# Editing an antibody Fv against endoribonuclease YbeY

The surface this antibody covers on YbeY, an endoribonuclease from the Patescibacteria group, combines strand residues with neighbouring helices and loops, and mixes greasy side chains, charges and exposed backbone.

Target sequence: MSIRLEINNATKEKIDAKILKTAAKVFGKKMKINKQTVSVAFVDQAKIKKLNQQYRGLNRVTDVLSFADSGQSLGELIICYPQIKRQAKQMRQAIQTELVFIFIHGLLHLVGYDDATDKGRKEMTGLGKKLSNQILITN

Starting Fv: VH: QVQLVQSGAEVKKPGASVKVSCKASGYTFLRYHMHWVRQAPGQGLEWMGNINLFFGRTNYAEKFKNRVTMTRDTSISTAYMELSRLRSDDTAVYYCARTLNNRYYDYWGQGTLVTVSS VL: DIVMTQSPLSLPVTPGEPASISCRSSQNVDPNNPINSPEWYLQKPGQSPQLLIYKISDRFSGVPDRFSGSGSGTDFTLKISRVEAEDVGVYYCFQRNLNSQTFGQGTKVEIK

Backbone model:
């Protein structure tokens, strides 16, 4: 029971993403996902703003974009690391704590969770916090 | 205002190909997958495959993988399904249907009747 | 590939009475993975299919509350508490996995 995680850093920043492999393992075990790949790409603010406009019609920076797929690929997550750092600072949290939370939120979207409704949003947030806490304690 | 409008009915001879279009409007095209489902006369629904509209990646049902091609033109928000080497048992109504993040088919096209006869 | 087996295949009903359609999957549904959760579709005469139920039991927007879904493991049920004339058509259960999207054979509901 494992998700294969492929990580590509398309920025000039040094990004410690090792915790994401732990997060993918915990998530895959919880969701009973086996033999599917998730691709993660780290991009800068300019790139994710352009992608957000193309994908969601919003001309602004966002922290993560989730692109679900099918077959052997569960999908792709595009993460803006500068935005993660900014959010962590604003919340007075470690960068790794915020990165894990946003990554898990992205994975929940890839497996079909939806935050367009109040019920769905509450379910996603609760499960996301639970899994994030488990991952941070384990690592 | 979400609409999926398909191309018109077609009559083809065995051995020919058909390409059905599905034009989307009223939503952000790239956020969705497009699926193709067919229904032979008096029969049930049969999934043929899908395409991830952002990346262009496809996943085809084993029955069709050697004869079907699914593409899209993102500039005009249109998906295509091409079925080659047509046989009489390919006579069916062909539907496009969308999903968000591989969730349920919430909108369907009106269907395109393809008749394959000699 | 998943096989979805519906019963009955034909269901004549009297308006105002309940109706029940069963669907059996060849694959256990994991309650923690909504991608694999069964869905129900209705195709009214001359129309495209329409979503009724997703995630086993969640009604889609605009679907009347006389429709309900239930089940676990391999066995799933769609119920109509009080059939109306507009409910005639063919009902399909549906499930997806990694490599396939599978409809049941359909259950034709008609007024007797």
């Amino acid at each position: 029971m494992s998700i294969r995680l492929e990580i590509n850093n398309a920025t000039k920043e040094k990004i410690d993403a090792k915790i994401l492999k732990t997060a993918a393992k915990v998530f895959g075990k919880k969701m009973k996902i086996n033999k599917q790949t998730v691709s993660v790409a780290f991009v800068d603010q300019a790139k994710i703003k352009k992608l957000n406009q193309q994908y969601r019609g919003l001309n602004r920076v966002t922290d993560v974009l989730s692109f679900a797929d099918s077959g052997q690929s569960l999908g792709e997550l595009i993460i803006c690391y500068p935005q993660i750092k900014r959010q962590a600072k604003q919340m007075r949290q470690a960068i790794q704590t915020e990165l894990v939370f946003i990554f898990i939120h992205g994975l929940l979207h890839l497996v079909g969770y939806d935050d367009a409704t109040d019920k769905g949003r509450k379910e996603m947030t609760g499960l996301g916090k639970k899994l994030s806490n488990q991952i941070l304690i384990t690592n | 205002q979400v609409q999926l409008v398909q191309s018109g009915a077609e009559v083809k001879k065995p051995g020919a190909s058909v390409k059905v279009s599905c034009k989307a409007s009223g939503y952000t095209f790239l956020r969705y997958h497009m699926h193709w489902v067919r229904q032979a006369p008096g029969q049930g629904l049969e999934w043929m495959g899908n395409i991830n509209l952002f990346f262009g990646r496809t996943n085809y049902a084993e029955k069709f993988k050697n004869r079907v091609t699914m593409t899209r033109d993102t500039s005009i928000s249109t998906a295509y399904m091409e079925l080659s080497r047509l046989r009489s048992d390919d006579t069916a109504v062909y539907y496009c249907a969308r999903t968000l993040n591989n969730r349920y088919y919430d909108y369907w096209g009106q269907g395109t009747l393809v008749t394959v006869s000699s | 590939d998943i096989v979805m087996t519906q019963s009955p295949l034909s269901l004549p009903v009297t308006p105002g009475e309940p109706a029940s359609i069963s669907c059996r999957s060849s694959q256990n549904v994991d309650p923690n993975n909504p991608i694999n959760s069964p869905e129900w579709y209705l195709q009214k005469p001359g129309q495209s299919p329409q979503l009724l139920i997703y995630k086993i039991s969640d009604r889609f927007s605009g679907v009347p509350d006389r429709f309900s879904g239930s089940g676990s493991g391999t066995d799933f049920t769609l119920k109509i508490s009080r059939v109306e004339a507009e409910d005639v058509g063919v009902y399909y259960c549906f499930q997806r996995n990694l490599n396939s999207q599978t409809f049941g054979q359909g259950t034709k509901v008609e007024i007797k």

Structures and binding effects alike are computed, so treat them as plausible estimates rather than measurements. H: and L: mark the antibody's heavy and light chains, numbered sequentially, and unprefixed residues belong to the target. Each step edits the baseline, meaning the best design so far.

## Step 1: L:Asn99Tyr

L:Asn99, in CDR-L3, only grazes loop residues Gly71 and Gln72. Tyrosine is likely neutral for binding relative to the baseline, and is not kept. It just brushes Gln72, so the ring apparently finds little to rest on.

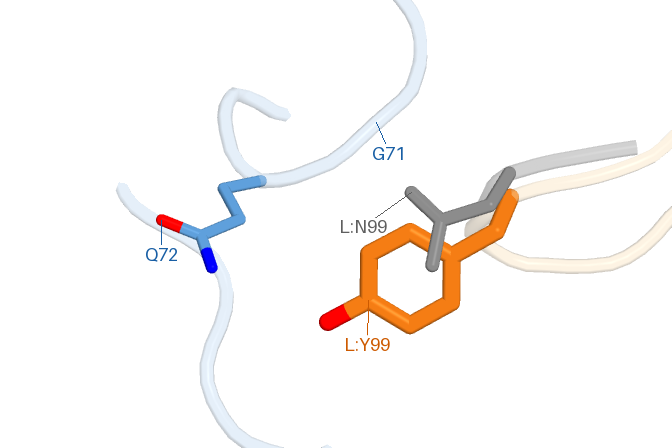
L:Asn99Tyr near Gly71 and Gln72, with the old side chain gray, the new one orange and target residues blue. Each close-up shows one of several predicted models, with close polar atoms joined by dashes; the text counts only contacts that most of the models share.

## Step 2: H:Asn52Gln

H:Asn52, in CDR-H2, hydrogen-bonds to the strand backbone at Ala68. With glutamine, predicted affinity goes up, making this the baseline.

The longer amide actually loses that bond and only skims Phe67 and Ala68. The benefit may be indirect: H:His33 now packs on Ala68, H:Asn102 bonds to the Leu110 backbone, and L:Leu98 meets Leu74. The first two also appear in step 1 without helping, so the explanation is incomplete.

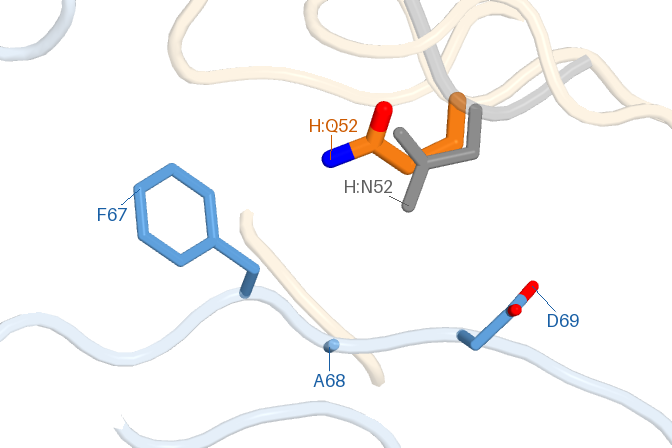
H:Asn52Gln beside Phe67, Ala68 and Asp69.

## Step 3: H:Phe55Met

H:Phe55, in CDR-H2, rests against Phe67. The modelled outcome of methionine is a large loss of binding, so phenylalanine stays. Methionine leaves Phe67 and hardly reaches Glu76, suggesting that a flexible chain cannot replace the ring-to-ring contact.

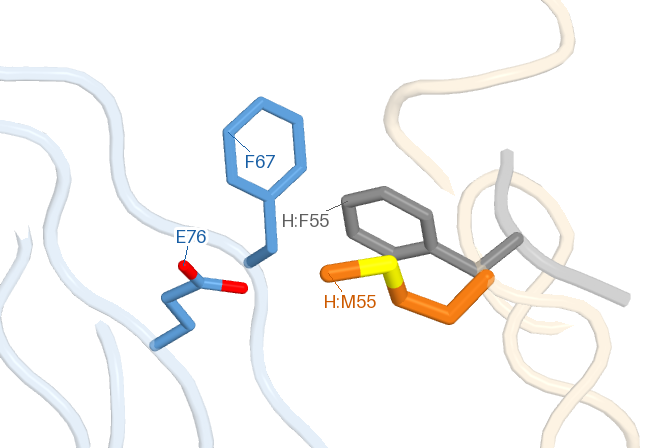
H:Phe55Met with Phe67 and Glu76.

## Step 4: H:Asn59Ile

H:Asn59, also in CDR-H2, hydrogen-bonds to loop residue Ser70. Isoleucine compromises predicted affinity and is dropped. It packs against Ser70 but cannot hydrogen-bond, probably a poor trade beside a polar loop.

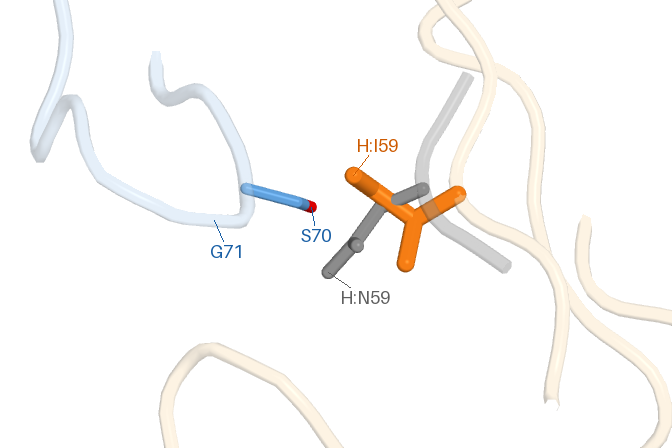
H:Asn59Ile next to Ser70 and Gly71.

## Step 5: H:Leu30Ile and H:Arg31Asn

In CDR-H1, H:Leu30 lightly touches Gln54 and Tyr55, while H:Arg31 lies against Tyr55 and Arg56. The pair is likely very detrimental to binding and is discarded.

H:Ile30 keeps the same faint contacts. H:Asn31 packs on Tyr55 and bonds to its backbone, but loses Arg56. Shorter reach could be the cost, though this step cannot separate the edits.

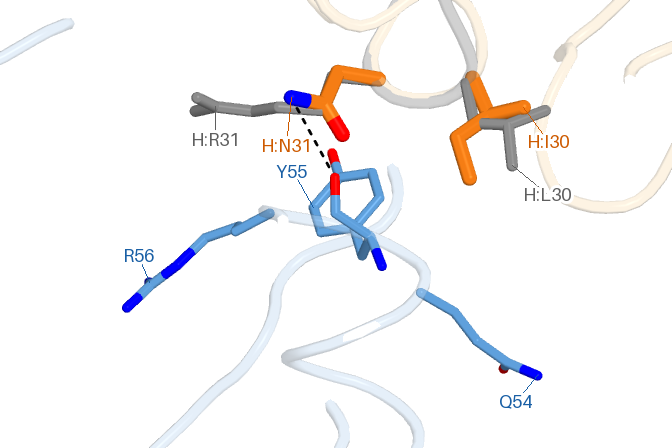
H:Leu30Ile and H:Arg31Asn alongside Gln54, Tyr55 and Arg56.

## Step 6: H:Thr28Phe

H:Thr28, in CDR-H1, sits at the fringe of Tyr55 and Arg56. Under phenylalanine, computed affinity holds steady, so the baseline stands. The ring packs on Arg56 and Gly57, but extra contact at this edge seems to count for little.

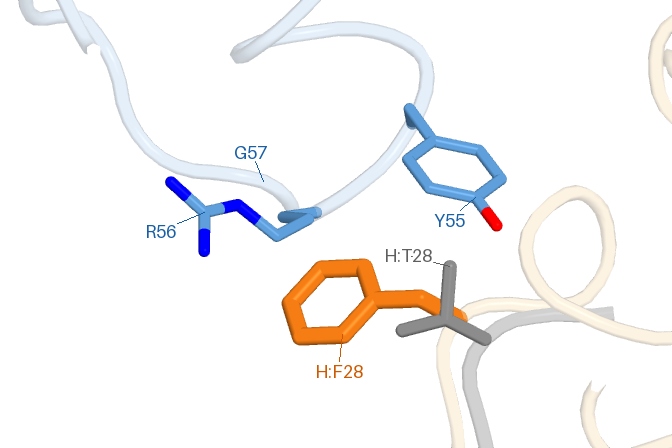
H:Thr28Phe by Tyr55, Arg56 and Gly57.

## Step 7: H:Phe55Leu

Leucine now replaces the ring that leans on Phe67. The predicted outcome is a large loss of binding, and the edit is dropped. Leucine makes only glancing contact with Phe67 and Glu76. Together with methionine, it suggests that this position needs aromatic size and shape as well as hydrophobicity.

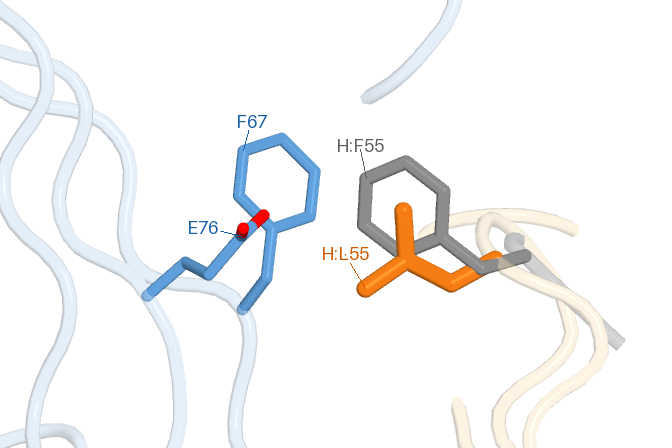
H:Phe55Leu facing Phe67 and Glu76.

## Step 8: H:His33Asn

H:His33, in CDR-H1, packs on Ala68 and hydrogen-bonds to its backbone. Asparagine boosts predicted affinity and joins the baseline.

It keeps the bond with less bulk, which may let CDR-H3 settle closer. H:Asn101 gains packing on His109 and a backbone-to-backbone bond with Gly112, and H:Asn102 bonds to Ser70 as H:Asn59 lets go of it.

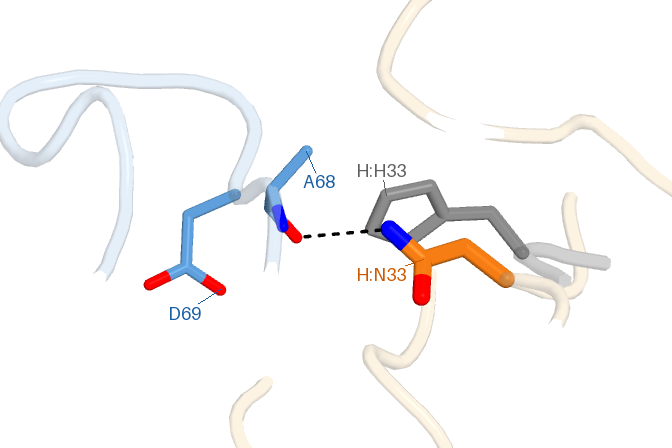
H:His33Asn at Ala68 and Asp69.

## Step 9: L:Pro34Lys

L:Pro34, in CDR-L1, sits against loop residue Tyr113. Lysine is likely neutral for binding and is not adopted. It still packs on Tyr113, while the bonds from L:Asn32 to Tyr113 and from L:Ile35 to Val111 disappear. The contacts don't explain why that costs so little.

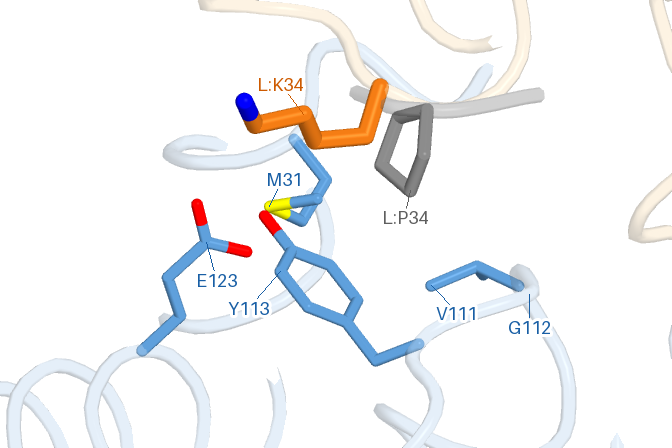
L:Pro34Lys among Met31, Val111, Gly112, Tyr113 and Glu123.

## Step 10: H:Leu30Ile

This time H:Leu30, with its light touch on Gln54 and Tyr55, changes alone. Predicted affinity holds steady, and leucine stays. Isoleucine makes the same marginal contacts. That points to H:Arg31Asn as the probable cause of the loss in step 5, although the baseline has changed since.

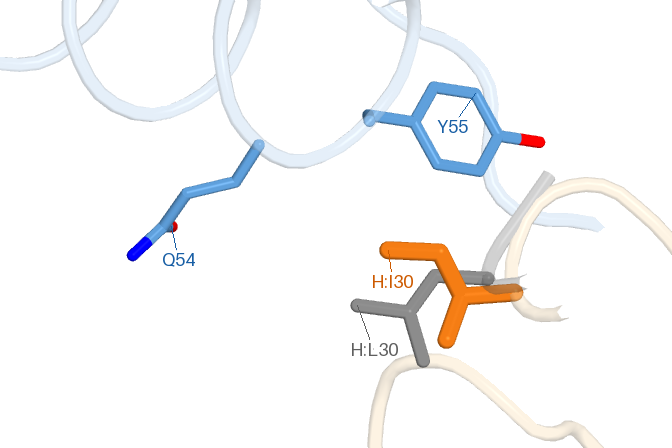
H:Leu30Ile near Gln54 and Tyr55.

## Step 11: L:Asn32Arg

L:Asn32, in CDR-L1, hydrogen-bonds to Tyr113 through its own backbone. The computed outcome of arginine is no real change in binding, so it is set aside. The bond survives, as it needs no particular side chain. The new positive charge lands near Lys30, where repulsion might offset any benefit.

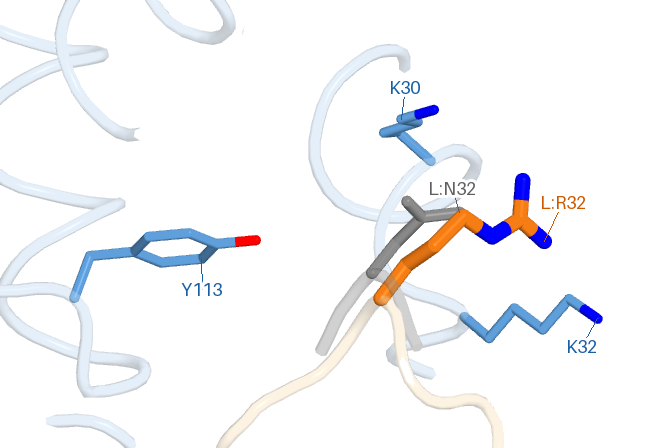
L:Asn32Arg with Lys30, Lys32 and Tyr113.

## Step 12: H:Phe54Leu

H:Phe54, in CDR-H2, bridges Leu51, Gln54 and Tyr55 on a helix and Phe67 on the strand. Leucine compromises modelled affinity and is rejected. It retains only Phe67, and H:Asn101 also slips off His109. The smaller side chain appears unable to span the patch.

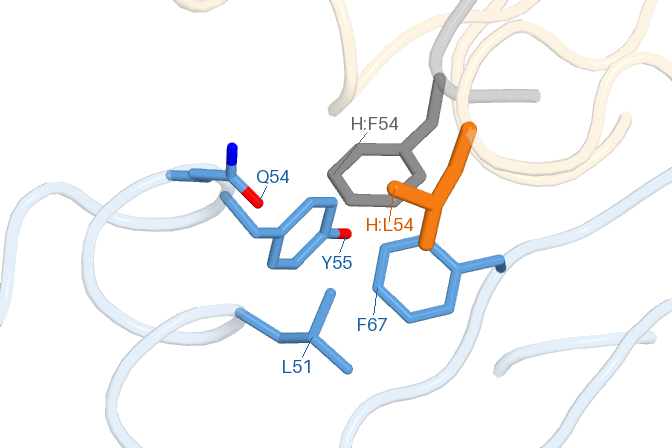
H:Phe54Leu against Leu51, Gln54, Tyr55 and Phe67.

## Step 13: H:Phe54Asp and H:Asn101Gln

The same bridging ring changes along with H:Asn101 in CDR-H3, which packs on Ala68 and His109 and makes a backbone bond with Gly112. The combination is likely detrimental to binding, so both originals stay.

H:Asp54 keeps Tyr55 and Phe67 but loses Leu51 and Gln54. H:Gln101 gives up His109 and Gly112 for bonds to the Ser66 and Ala68 backbone. H:Gln52 and H:Asn59 gain bonds too, apparently without compensating. Losing the ring fits step 12, but either edit could contribute.

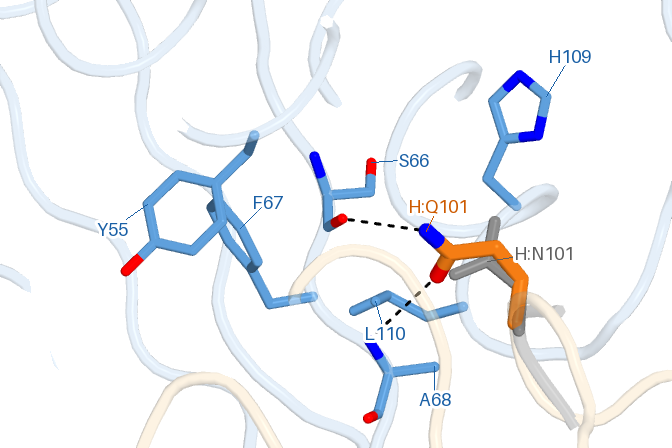
H:Asn101Gln amid Tyr55, Ser66, Phe67, Ala68, His109 and Leu110.

## Step 14: L:Leu98Ala

L:Leu98, in CDR-L3, packs on Gln36 and forms a backbone-to-backbone bond with Gly71. Under alanine, predicted affinity goes up, and the edit is carried forward.

Alanine keeps Gln36 but loses the Gly71 bond. Meanwhile L:Asn99 bonds to Gln72, H:Asn59 bonds to Asp69, and L:Pro34 reaches Val111. Trimming the side chain plausibly lets the surrounding loops seat better.

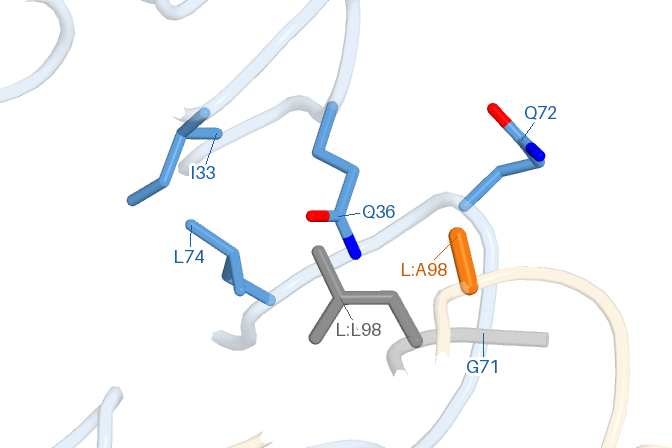
L:Leu98Ala near Ile33, Gln36, Gly71, Gln72 and Leu74.

## Step 15: L:Asn32Leu and L:Pro34Leu

In CDR-L1, the L:Asn32 backbone bonds to Tyr113, and L:Pro34 packs on Val111, Gly112 and Tyr113. The expected outcome of two leucines is a gain in binding, and both enter the baseline.

L:Leu32 keeps its bond and adds packing on helix residues Lys30 and Met31, whose carbon chains suit a nonpolar partner. L:Leu34 holds Gly112 and Tyr113 and makes a backbone bond with Val111, plausibly using the NH that proline lacks. Lysine also has that NH and did not help in step 9, so it is probably not sufficient. Neither leucine is tested alone, so the credit belongs to the pair.

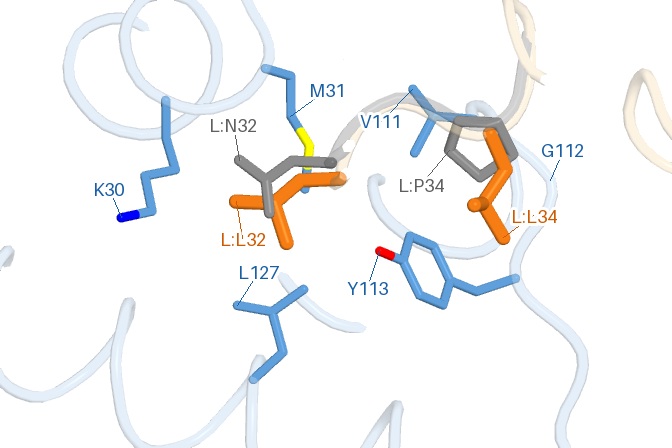
L:Asn32Leu and L:Pro34Leu with Lys30, Met31, Val111, Gly112, Tyr113 and Leu127.

## Step 16: H:Asn102Ser

H:Asn102, in CDR-H3, hydrogen-bonds to Ser70 and to the backbone of Asp69 and Leu110. Serine spares predicted affinity, leaving the baseline as it is. It keeps the Asp69 and Ser70 bonds, so the lost link to Leu110 looks dispensable.

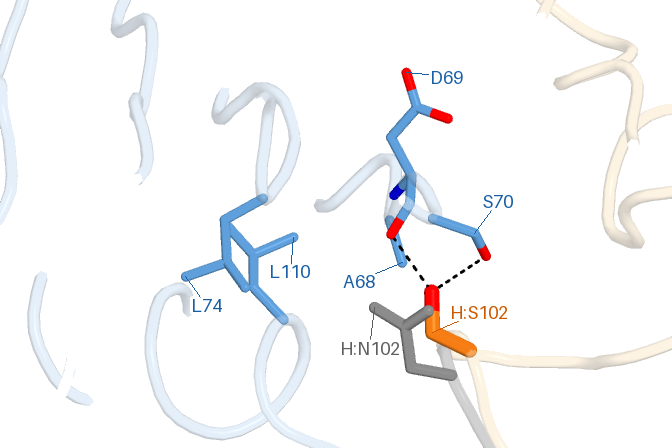
H:Asn102Ser among Ala68, Asp69, Ser70, Leu74 and Leu110.

## The resulting design and what YbeY wants

The best design comes from step 15 and carries H:His33Asn, H:Asn52Gln, L:Asn32Leu, L:Pro34Leu and L:Leu98Ala. It is predicted to bind far better than the starting Fv, with a confidently modelled interface.

Final Fv: VH: QVQLVQSGAEVKKPGASVKVSCKASGYTFLRYNMHWVRQAPGQGLEWMGNIQLFFGRTNYAEKFKNRVTMTRDTSISTAYMELSRLRSDDTAVYYCARTLNNRYYDYWGQGTLVTVSS VL: DIVMTQSPLSLPVTPGEPASISCRSSQNVDPLNLINSPEWYLQKPGQSPQLLIYKISDRFSGVPDRFSGSGSGTDFTLKISRVEAEDVGVYYCFQRNANSQTFGQGTKVEIK

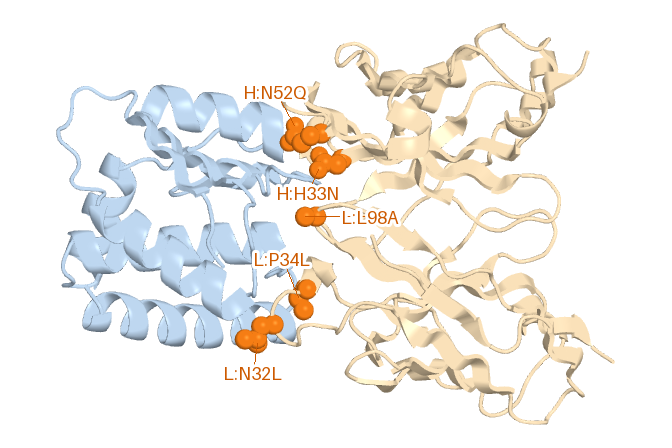
The whole final complex, with the target pale blue, the binder pale orange and side chains that differ from the start as orange spheres.

The predictions favor aromatic rings at H:54 and H:55 over Phe67 and the nearby helix, and probably a long arginine at H:31 against Tyr55. Along Ala68 to Ser70 they favor compact hydrogen-bonding side chains: asparagine at H:33 and H:59, and asparagine or serine at H:102, with the longer glutamine preferred at H:52. In the light chain they favor a small residue at L:98 and paired leucines at L:32 and L:34, covering Met31 and the stretch from Val111 to Tyr113.

Salt bridges from H:Arg57 to Asp69, H:Arg103 to Asp114 and L:Lys55 to Glu123 appear in both the starting and final models, though no edit tests them.

On these predictions, avoid replacing either CDR-H2 ring with an aliphatic chain or making H:59 hydrophobic, and expect little from rings at H:28 or L:99 or positive charges at L:32 or L:34.